A binder at this site must satisfy charged side chains, amides and exposed backbone while covering the small hydrophobic patches between them. The site spans loops and helices of a GST N-terminal domain-containing protein from the Terrabacteria group, and the binder was a nanobody. All structures and binding effects here are model predictions, and experiments might show otherwise.

Target sequence: MEKQIKLYSNTGCSKCAMLKKWMAMKQIPYEELNISENEEARQNLLAKGYRQLPQIEIDGEIIEFEEYNDILKYV

Starting nanobody: EVQLVESGGGVVQPGGSLRLSCAASGFILSEGDSYWYRQAAGIERELIAAILRSGRTKYVDSVKGRFTISRDNSENTMYLQMNSLRAEDTGLYYCATMRVSDSGQLDYYWGQGTLVTVSS

Predicted complex (target, then binder):
Amino acid sequence: MEKQIKLYSNTGCSKCAMLKKWMAMKQIPYEELNISENEEARQNLLAKGYRQLPQIEIDGEIIEFEEYNDILKYV
Amino acid sequence: EVQLVESGGGVVQPGGSLRLSCAASGFILSEGDSYWYRQAAGIERELIAAILRSGRTKYVDSVKGRFTISRDNSENTMYLQMNSLRAEDTGLYYCATMRVSDSGQLDYYWGQGTLVTVSS
């Protein structure tokens, strides 16, 4: 079953870089939405009230996770 | 503590030019991504140009070739050079800036806007 995974990032975000590295190591495919360059992604994230990066959206819903392995229960 | 102050708006004839300024205090513009938006009466505010911390610039199609965004890091000021102005460019122009802290916190700030009127 294929999930639509989107990762919200910003250039220069250390936490975003770490998460992307982990996602790559786990071979979890995702679409990166860099909110510096993508106005629609930026406005969507801000309109939903999120003020933290990175964020992960799976099948249209921003998920909450305390550690990276929490993400695996959605994949 | 962070302030973005736009200036340079005014009344100009079609085909004319205007340069907008966005002076920042409490924030180093070169450490964030900066944007110009405009809002015409009865229309949603729209992004028109961006200058990223890398210096890379982006424009919407309606202003490409006519508007130029730039940043002067020594003055901590961002600019929008507007050439070949048209009546549909009339509106309130806002600058905005965004930074992500080491903790992942998004800091996003707006100016108050400067009015541009293009009319004969």

Numbering is sequential along each chain, without an antibody scheme. In the starting model, the nanobody's CDR3 paired its backbone with target R51 and L53, while CDR2 faced target E37. Binder Y35 and framework Y37 engaged the helix bearing target E39, R42 and Q43.

## L52Y+M98Q

Binder L52 lay against target S36 and E37, and binder M98 against target I35 and R42. Carrying L52Y+M98Q, the nanobody was predicted to bind better than the starting design, and this variant became the parent sequence. Y52 kept the E37 contact, Q98 hydrogen-bonded to target N10 in place of binder D33, and the CDR3 backbone gained bonds to target Q52. These may have outweighed the contacts lost, though neither substitution was isolated.

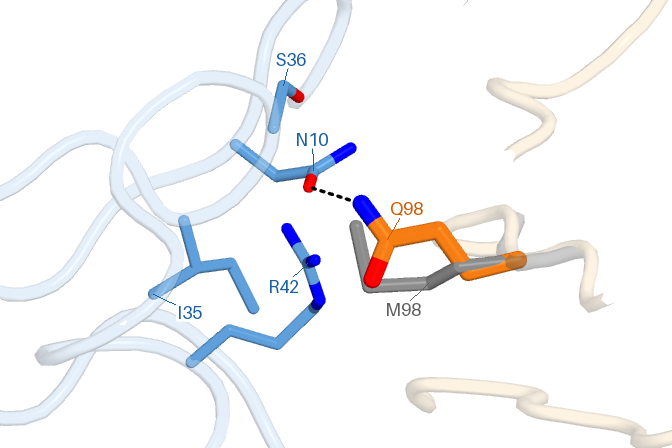
M98Q near target N10, I35, S36 and R42, with the old side chain gray, the new one orange and target residues blue. Throughout, dashed lines are the polar contacts of just the one model drawn; the text goes by what most predictions agree on, which may be fewer bonds.

## G104F+Y108F

Binder G104 bonded through its backbone to target Q52 and L53, while Y108 met target R42, Q43 and L46. Basically, G104F+Y108F pushed predicted binding sharply downward. No reliable complex emerged, so any explanation is tentative, but a phenyl ring at 104 may have obstructed the close backbone pairing.

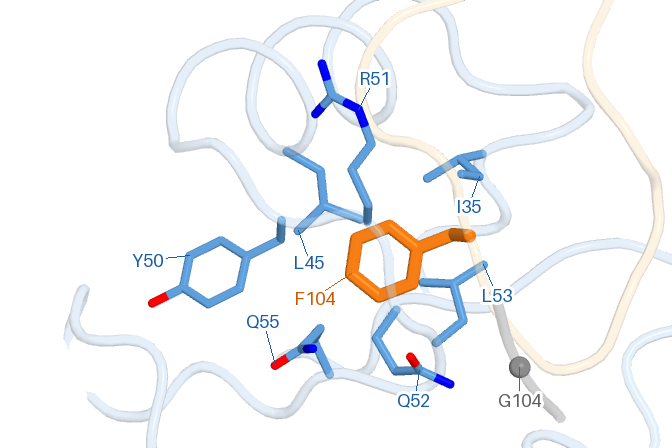
G104F overlaid on the parent pose, near target R51, Q52 and L53.

## Y52S+Q98M+Q105Y

Binder Y52 touched target E37, Q98 bonded to target N10, and Q105 grazed target R51 and Q52. The modelled grip of the Y52S+Q98M+Q105Y variant loosened greatly. M98 and Y105 met target I35 and Q52 respectively, but S52 scarcely reached target S36. Binder Y35 and Y37 lost their bonds to target S36 and E39, suggesting a disturbance beyond the substituted positions.

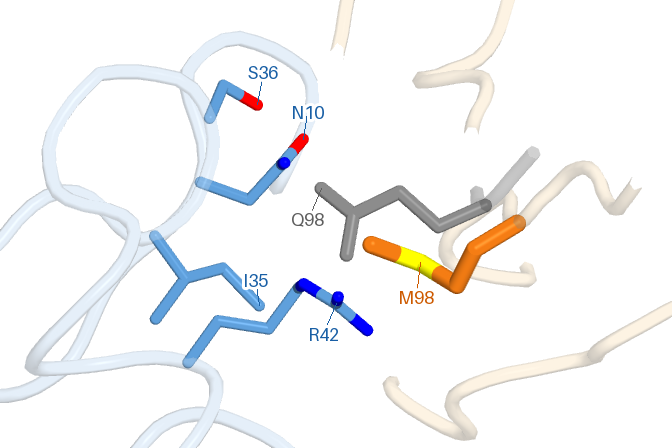
Q98M beside target N10, I35, S36 and R42.

## D33Q+Y35L

Binder D33 and Y35 both hydrogen-bonded to target S36, and Y35 also bonded to and leaned against target R42. With D33Q+Y35L, the nanobody was predicted to bind far worse than the parent sequence, and its placement was uncertain. Leucine lacks tyrosine's hydroxyl and aromatic face, both plausibly useful beside an arginine.

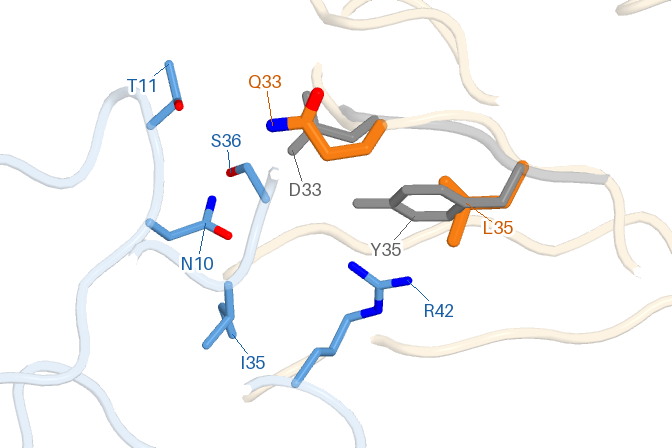
D33Q+Y35L overlaid on the parent pose, near target S36 and R42.

## D33Y+R53L+S103L

Binder D33 bonded to target S36, R53 brushed target T11 and G12, and the S103 backbone bonded to target K15 and Q52. D33Y+R53L+S103L drove computed binding steeply down, leaving no dependable geometry. Replacing a short hydrogen-bond acceptor at 33 with a bulky ring was one possible cause.

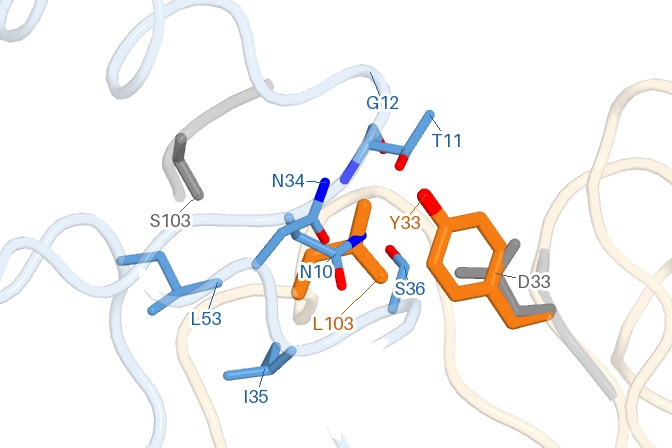
D33Y+S103L laid onto the parent pose, near target N10, S36 and L53.

## R56M+S103G+Y108F

Binder R56 formed a salt bridge with target E37, S103 bonded to target K15 and Q52, and Y108 bonded to target Q43. The predicted hold of R56M+S103G+Y108F weakened severely, and the arrangement was unresolved. Methionine cannot form the salt bridge, and glycine may have made CDR3 too flexible.

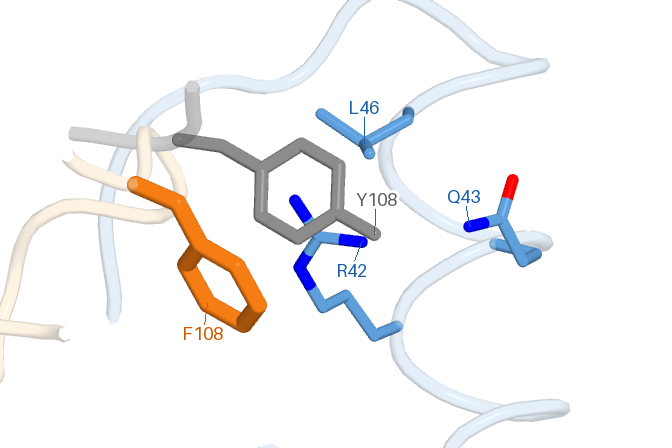
Y108F beside target R42, Q43 and L46.

## D33S+Q98V+Y108S

Binder D33, Q98 and Y108 hydrogen-bonded to target S36, N10 and Q43 respectively. Carrying D33S+Q98V+Y108S, the binder was expected to bind much more weakly than the parent sequence. It could not be placed reliably, perhaps because the shorter side chains left gaps across the interface.

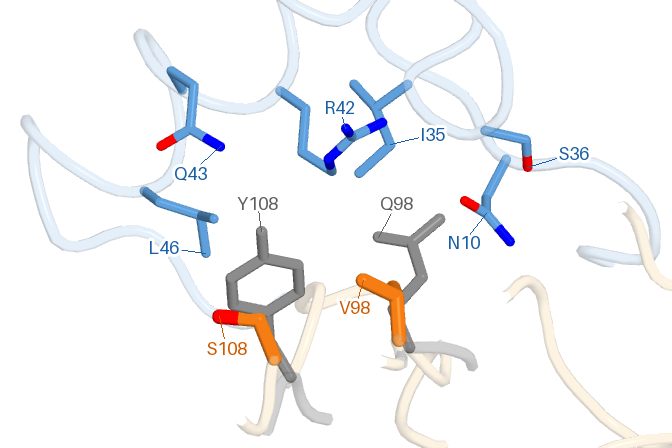
Q98V+Y108S overlaid on the parent pose, near target N10, R42 and L46.

## Y35M+V100N+G104R

Binder Y35 engaged target S36 and R42, V100 nestled among target N10, C13 and L53, and G104 paired with the target backbone. Y35M+V100N+G104R sent predicted binding far lower, with no trustworthy structure. Lost tyrosine bonds, an amide in a partly nonpolar niche or crowding at 104 could each have contributed.

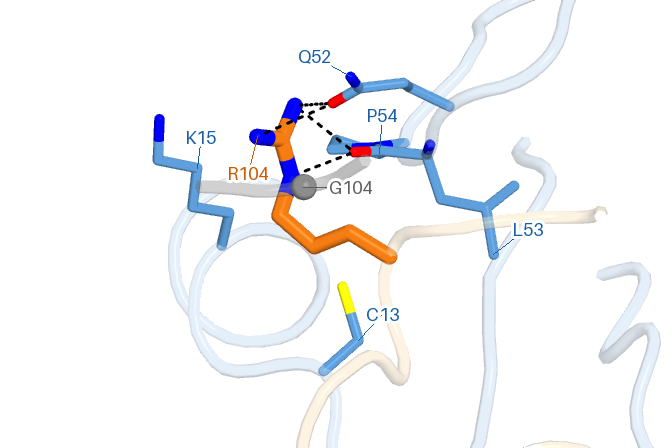
G104R among target C13, K15, Q52 and L53.

## Y35E+R53N+L106Y

Binder Y35 held target S36 and R42, R53 skimmed target T11 and G12, and L106 rested on target I35 and R51. The computed grip of Y35E+R53N+L106Y slackened greatly, and its contacts were uncertain. Glutamate's charge might suit R42, but it offers no ring, and tyrosine may have been too large at 106.

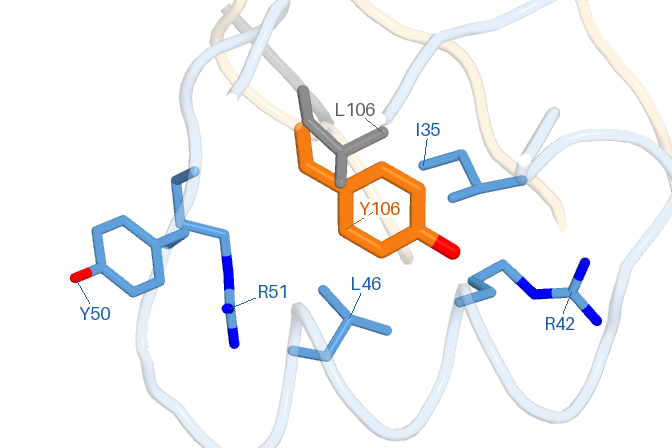
L106Y laid onto the parent pose, near target I35, L46 and R51.

## Y52K+Q98F

Binder Y52 lay against target E37, and Q98 bonded to target N10. With Y52K+Q98F, predicted binding was far worse than for the parent sequence, and no clear pose formed. Any attraction between lysine and E37 apparently failed to offset removing a ring at 52 or adding a rigid one at 98.

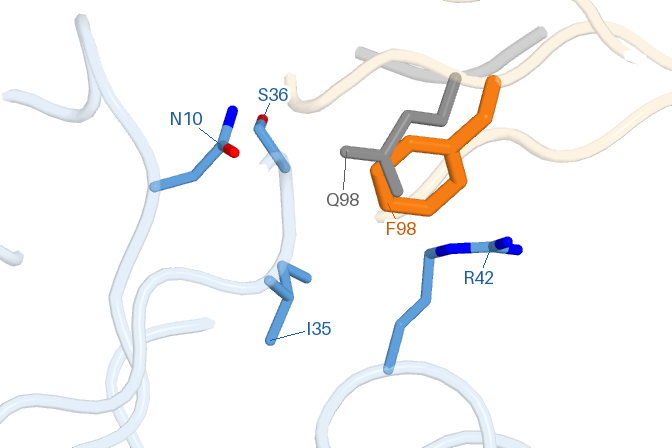
Q98F beside target N10, I35, S36 and R42.

## R53L+V100I+Y108N

Binder R53 lightly touched target T11 and G12, V100 fitted against target N10, C13 and L53, and Y108 covered target R42 and L46. R53L+V100I+Y108N pushed modelled binding strongly downward, without a credible pose. Isoleucine may have overfilled the valine niche, or asparagine may have covered L46 poorly.

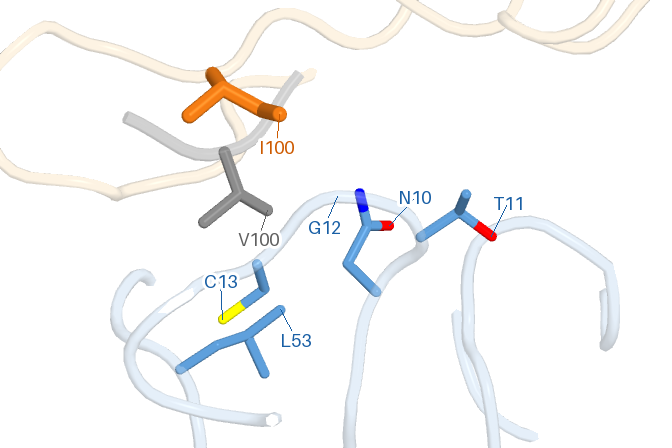
V100I overlaid on the parent pose, near target N10, C13 and L53.

## V100E+D102Q+L106Q

Binder V100 contacted target C13 and L53, D102 just reached target K15, and L106 contacted target I35 and R51. The expected grip of V100E+D102Q+L106Q loosened drastically. New contacts could not be assigned, but burying polar groups in place of hydrocarbon costs their hydration, a likely penalty at 100 and 106.

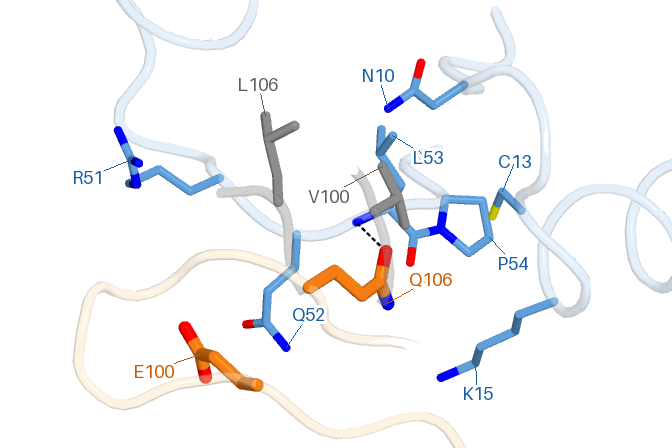
V100E+L106Q near target N10, C13, R51 and L53.

## I28T+Y52F+S103T

Binder I28 had no lasting target contact, Y52 touched target E37, and the S103 backbone bonded to target K15 and Q52. Carrying I28T+Y52F+S103T, the nanobody was predicted to bind like the parent sequence, which was retained. F52 and T103 preserved those contacts, and T28 remained uninvolved. The hydroxyl at 52 thus seemed dispensable, and an extra methyl at 103 tolerable.

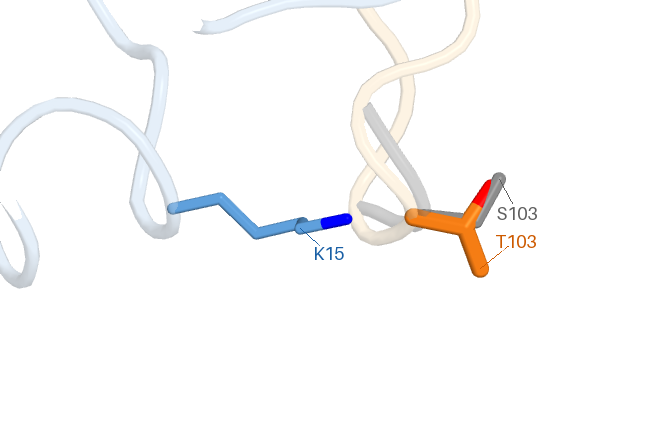
S103T beside target K15.

## Y52R+R56N+Q98N

Binder Y52 and R56 both engaged target E37, while Q98 bonded to target N10. Basically, Y52R+R56N+Q98N lowered predicted binding a great deal, leaving the orientation in doubt. Arginine at 52 may have been unable to replace the salt bridge from 56, and asparagine may have fallen short at 98.

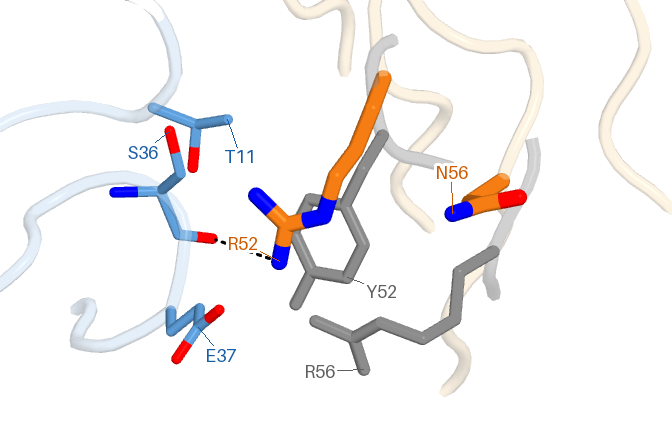
Y52R+R56N near target T11, S36 and E37.

## R56Y+K58H+Q98F

Binder R56 paired with target E37, which K58 only grazed, and Q98 bonded to target N10. The modelled hold of R56Y+K58H+Q98F became much looser. Y56 hardly reached E37, H58 met target E39, and F98 met target I35. Binder Y52 and R53 gained hydrogen bonds, but these probably could not repay losing the salt bridge and the bonds from binder Y35 and Y37 to target S36 and E39.

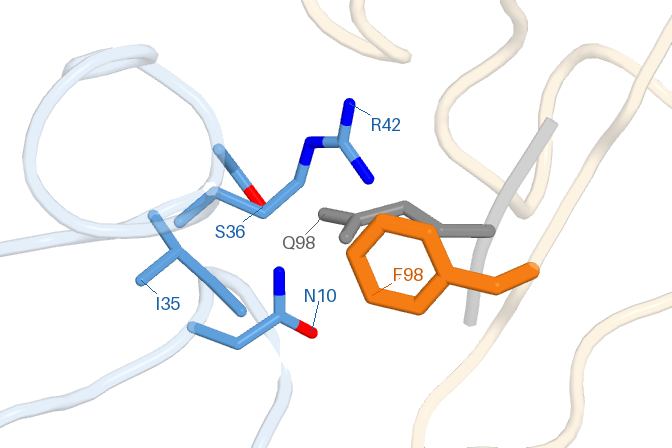
Q98F among target N10, I35, S36 and R42.

## V100S+D102Y+Y108T

Binder V100 sat against target N10, C13 and L53, D102 brushed target K15, and Y108 lay over target R42 and L46. With V100S+D102Y+Y108T, computed binding fell far below that of the parent sequence. The complex was poorly defined, possibly because small hydroxyl-bearing residues at 100 and 108 left nonpolar surface uncovered.

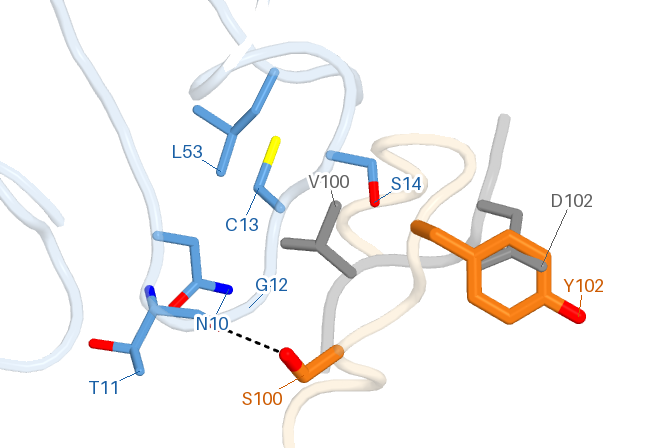
V100S+D102Y near target N10, C13, S14 and L53.

## Q98M+L106I+Y108H

Binder Q98 bonded to target N10, L106 contacted target I35 and R51, and Y108 met target R42, Q43 and L46. Q98M+L106I+Y108H pushed predicted binding upward, and this variant became the parent sequence. M98 lay against target I35, S36 and R42. I106 kept leucine's contacts, including the backbone bond to R51, and also reached target Q52 and L53. H108 retained only L46, while binder D102 gained a backbone bond to target S14 and V100 lost target C13.

Better nonpolar fit may have outweighed the lost side-chain hydrogen bonds. Q98M had also appeared in the much poorer Y52S+Q98M+Q105Y variant, so the credit belongs to the combination.

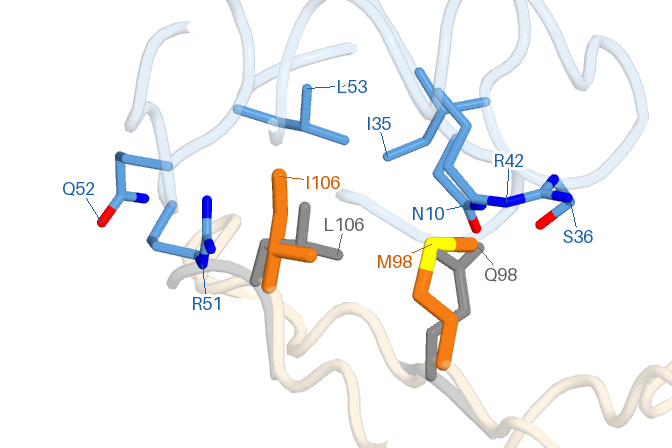
Q98M+L106I near target I35, R42, R51, Q52 and L53.

## Y35T+Y52Q+G104N

Binder Y35 bonded to target S36 and R42, Y52 now covered target S36 and E37, and G104 bonded to target Q52 and L53. The predicted grip of Y35T+Y52Q+G104N loosened sharply relative to the new parent sequence, with no settled pose. Losing the aromatic rings or adding a side chain at 104 could explain this.

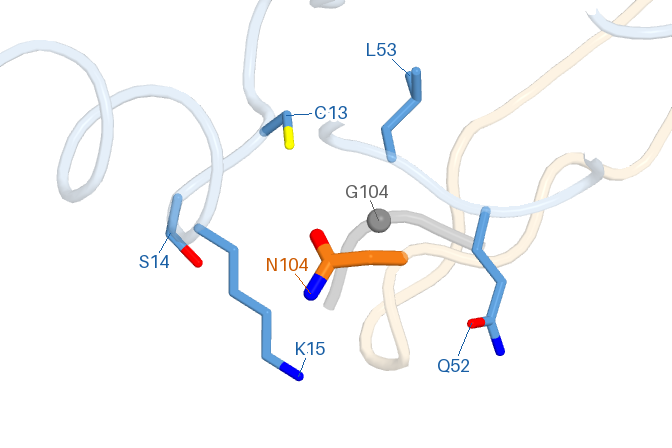
G104N among target C13, K15, Q52 and L53.

## Y35Q+I106E

Binder Y35 engaged target S36 and R42, and I106 fitted against target I35, R51, Q52 and L53. Carrying Y35Q+I106E, the nanobody was predicted to bind far worse than the parent sequence and could not be positioned with confidence. Despite nearby R51, a carboxylate probably suited this largely hydrophobic spot poorly, and glutamine may not have replaced tyrosine against R42.

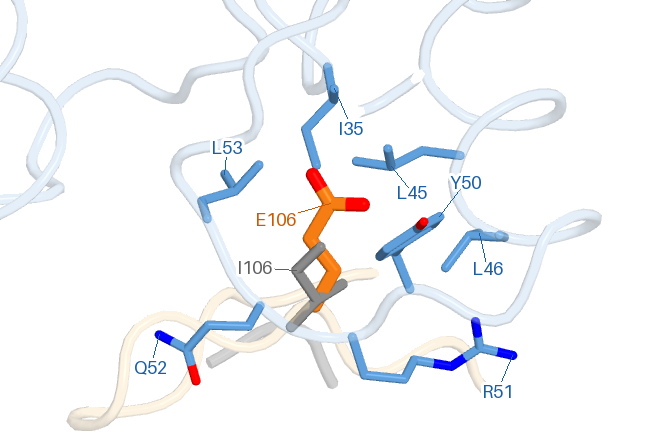
I106E overlaid on the parent pose, near target I35, R51 and L53.

## What the site favors

The best design overall came from the Q98M+L106I+Y108H variant and was predicted to bind far better than the start, with a confidently modelled interface. Because position 98 returned to methionine, its net substitutions were L52Y+L106I+Y108H.

Final nanobody: EVQLVESGGGVVQPGGSLRLSCAASGFILSEGDSYWYRQAAGIERELIAAIYRSGRTKYVDSVKGRFTISRDNSENTMYLQMNSLRAEDTGLYYCATMRVSDSGQIDHYWGQGTLVTVSS

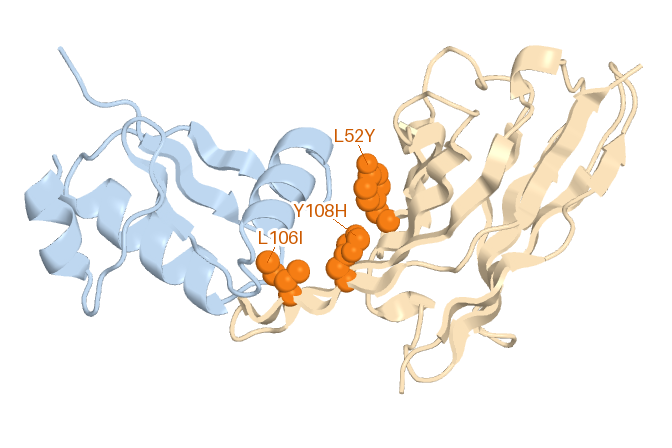
The final complex, with the target pale blue, the binder pale orange and side chains that differ from the start as orange spheres.

The predictions favor tyrosines at binder positions 35 and 37, hydrogen-bonding across target S36, E39, R42 and Q43, supported by binder D33 and L47. Positions 37 and 47 were never varied, so their case rests on contacts alone. Beside target E37, the models favor a salt bridge from binder R56 and an aromatic ring at 52, either tyrosine or phenylalanine.

In CDR3, they favor glycine at 104 for backbone pairing, valine at 100, and isoleucine or leucine at 106, around target I35 and R51 through L53. Binder position 98 accommodated flexible methionine or glutamine, 103 serine or threonine, and 108 a histidine or tyrosine ring over target L46.

The predictions argue against side chains at 104, polar residues at 100 or 106, phenylalanine at 98, small residues at 108, and replacing binder D33, Y35 or R56. Every variant combined substitutions, so each of these preferences remains an inference from groups of changes.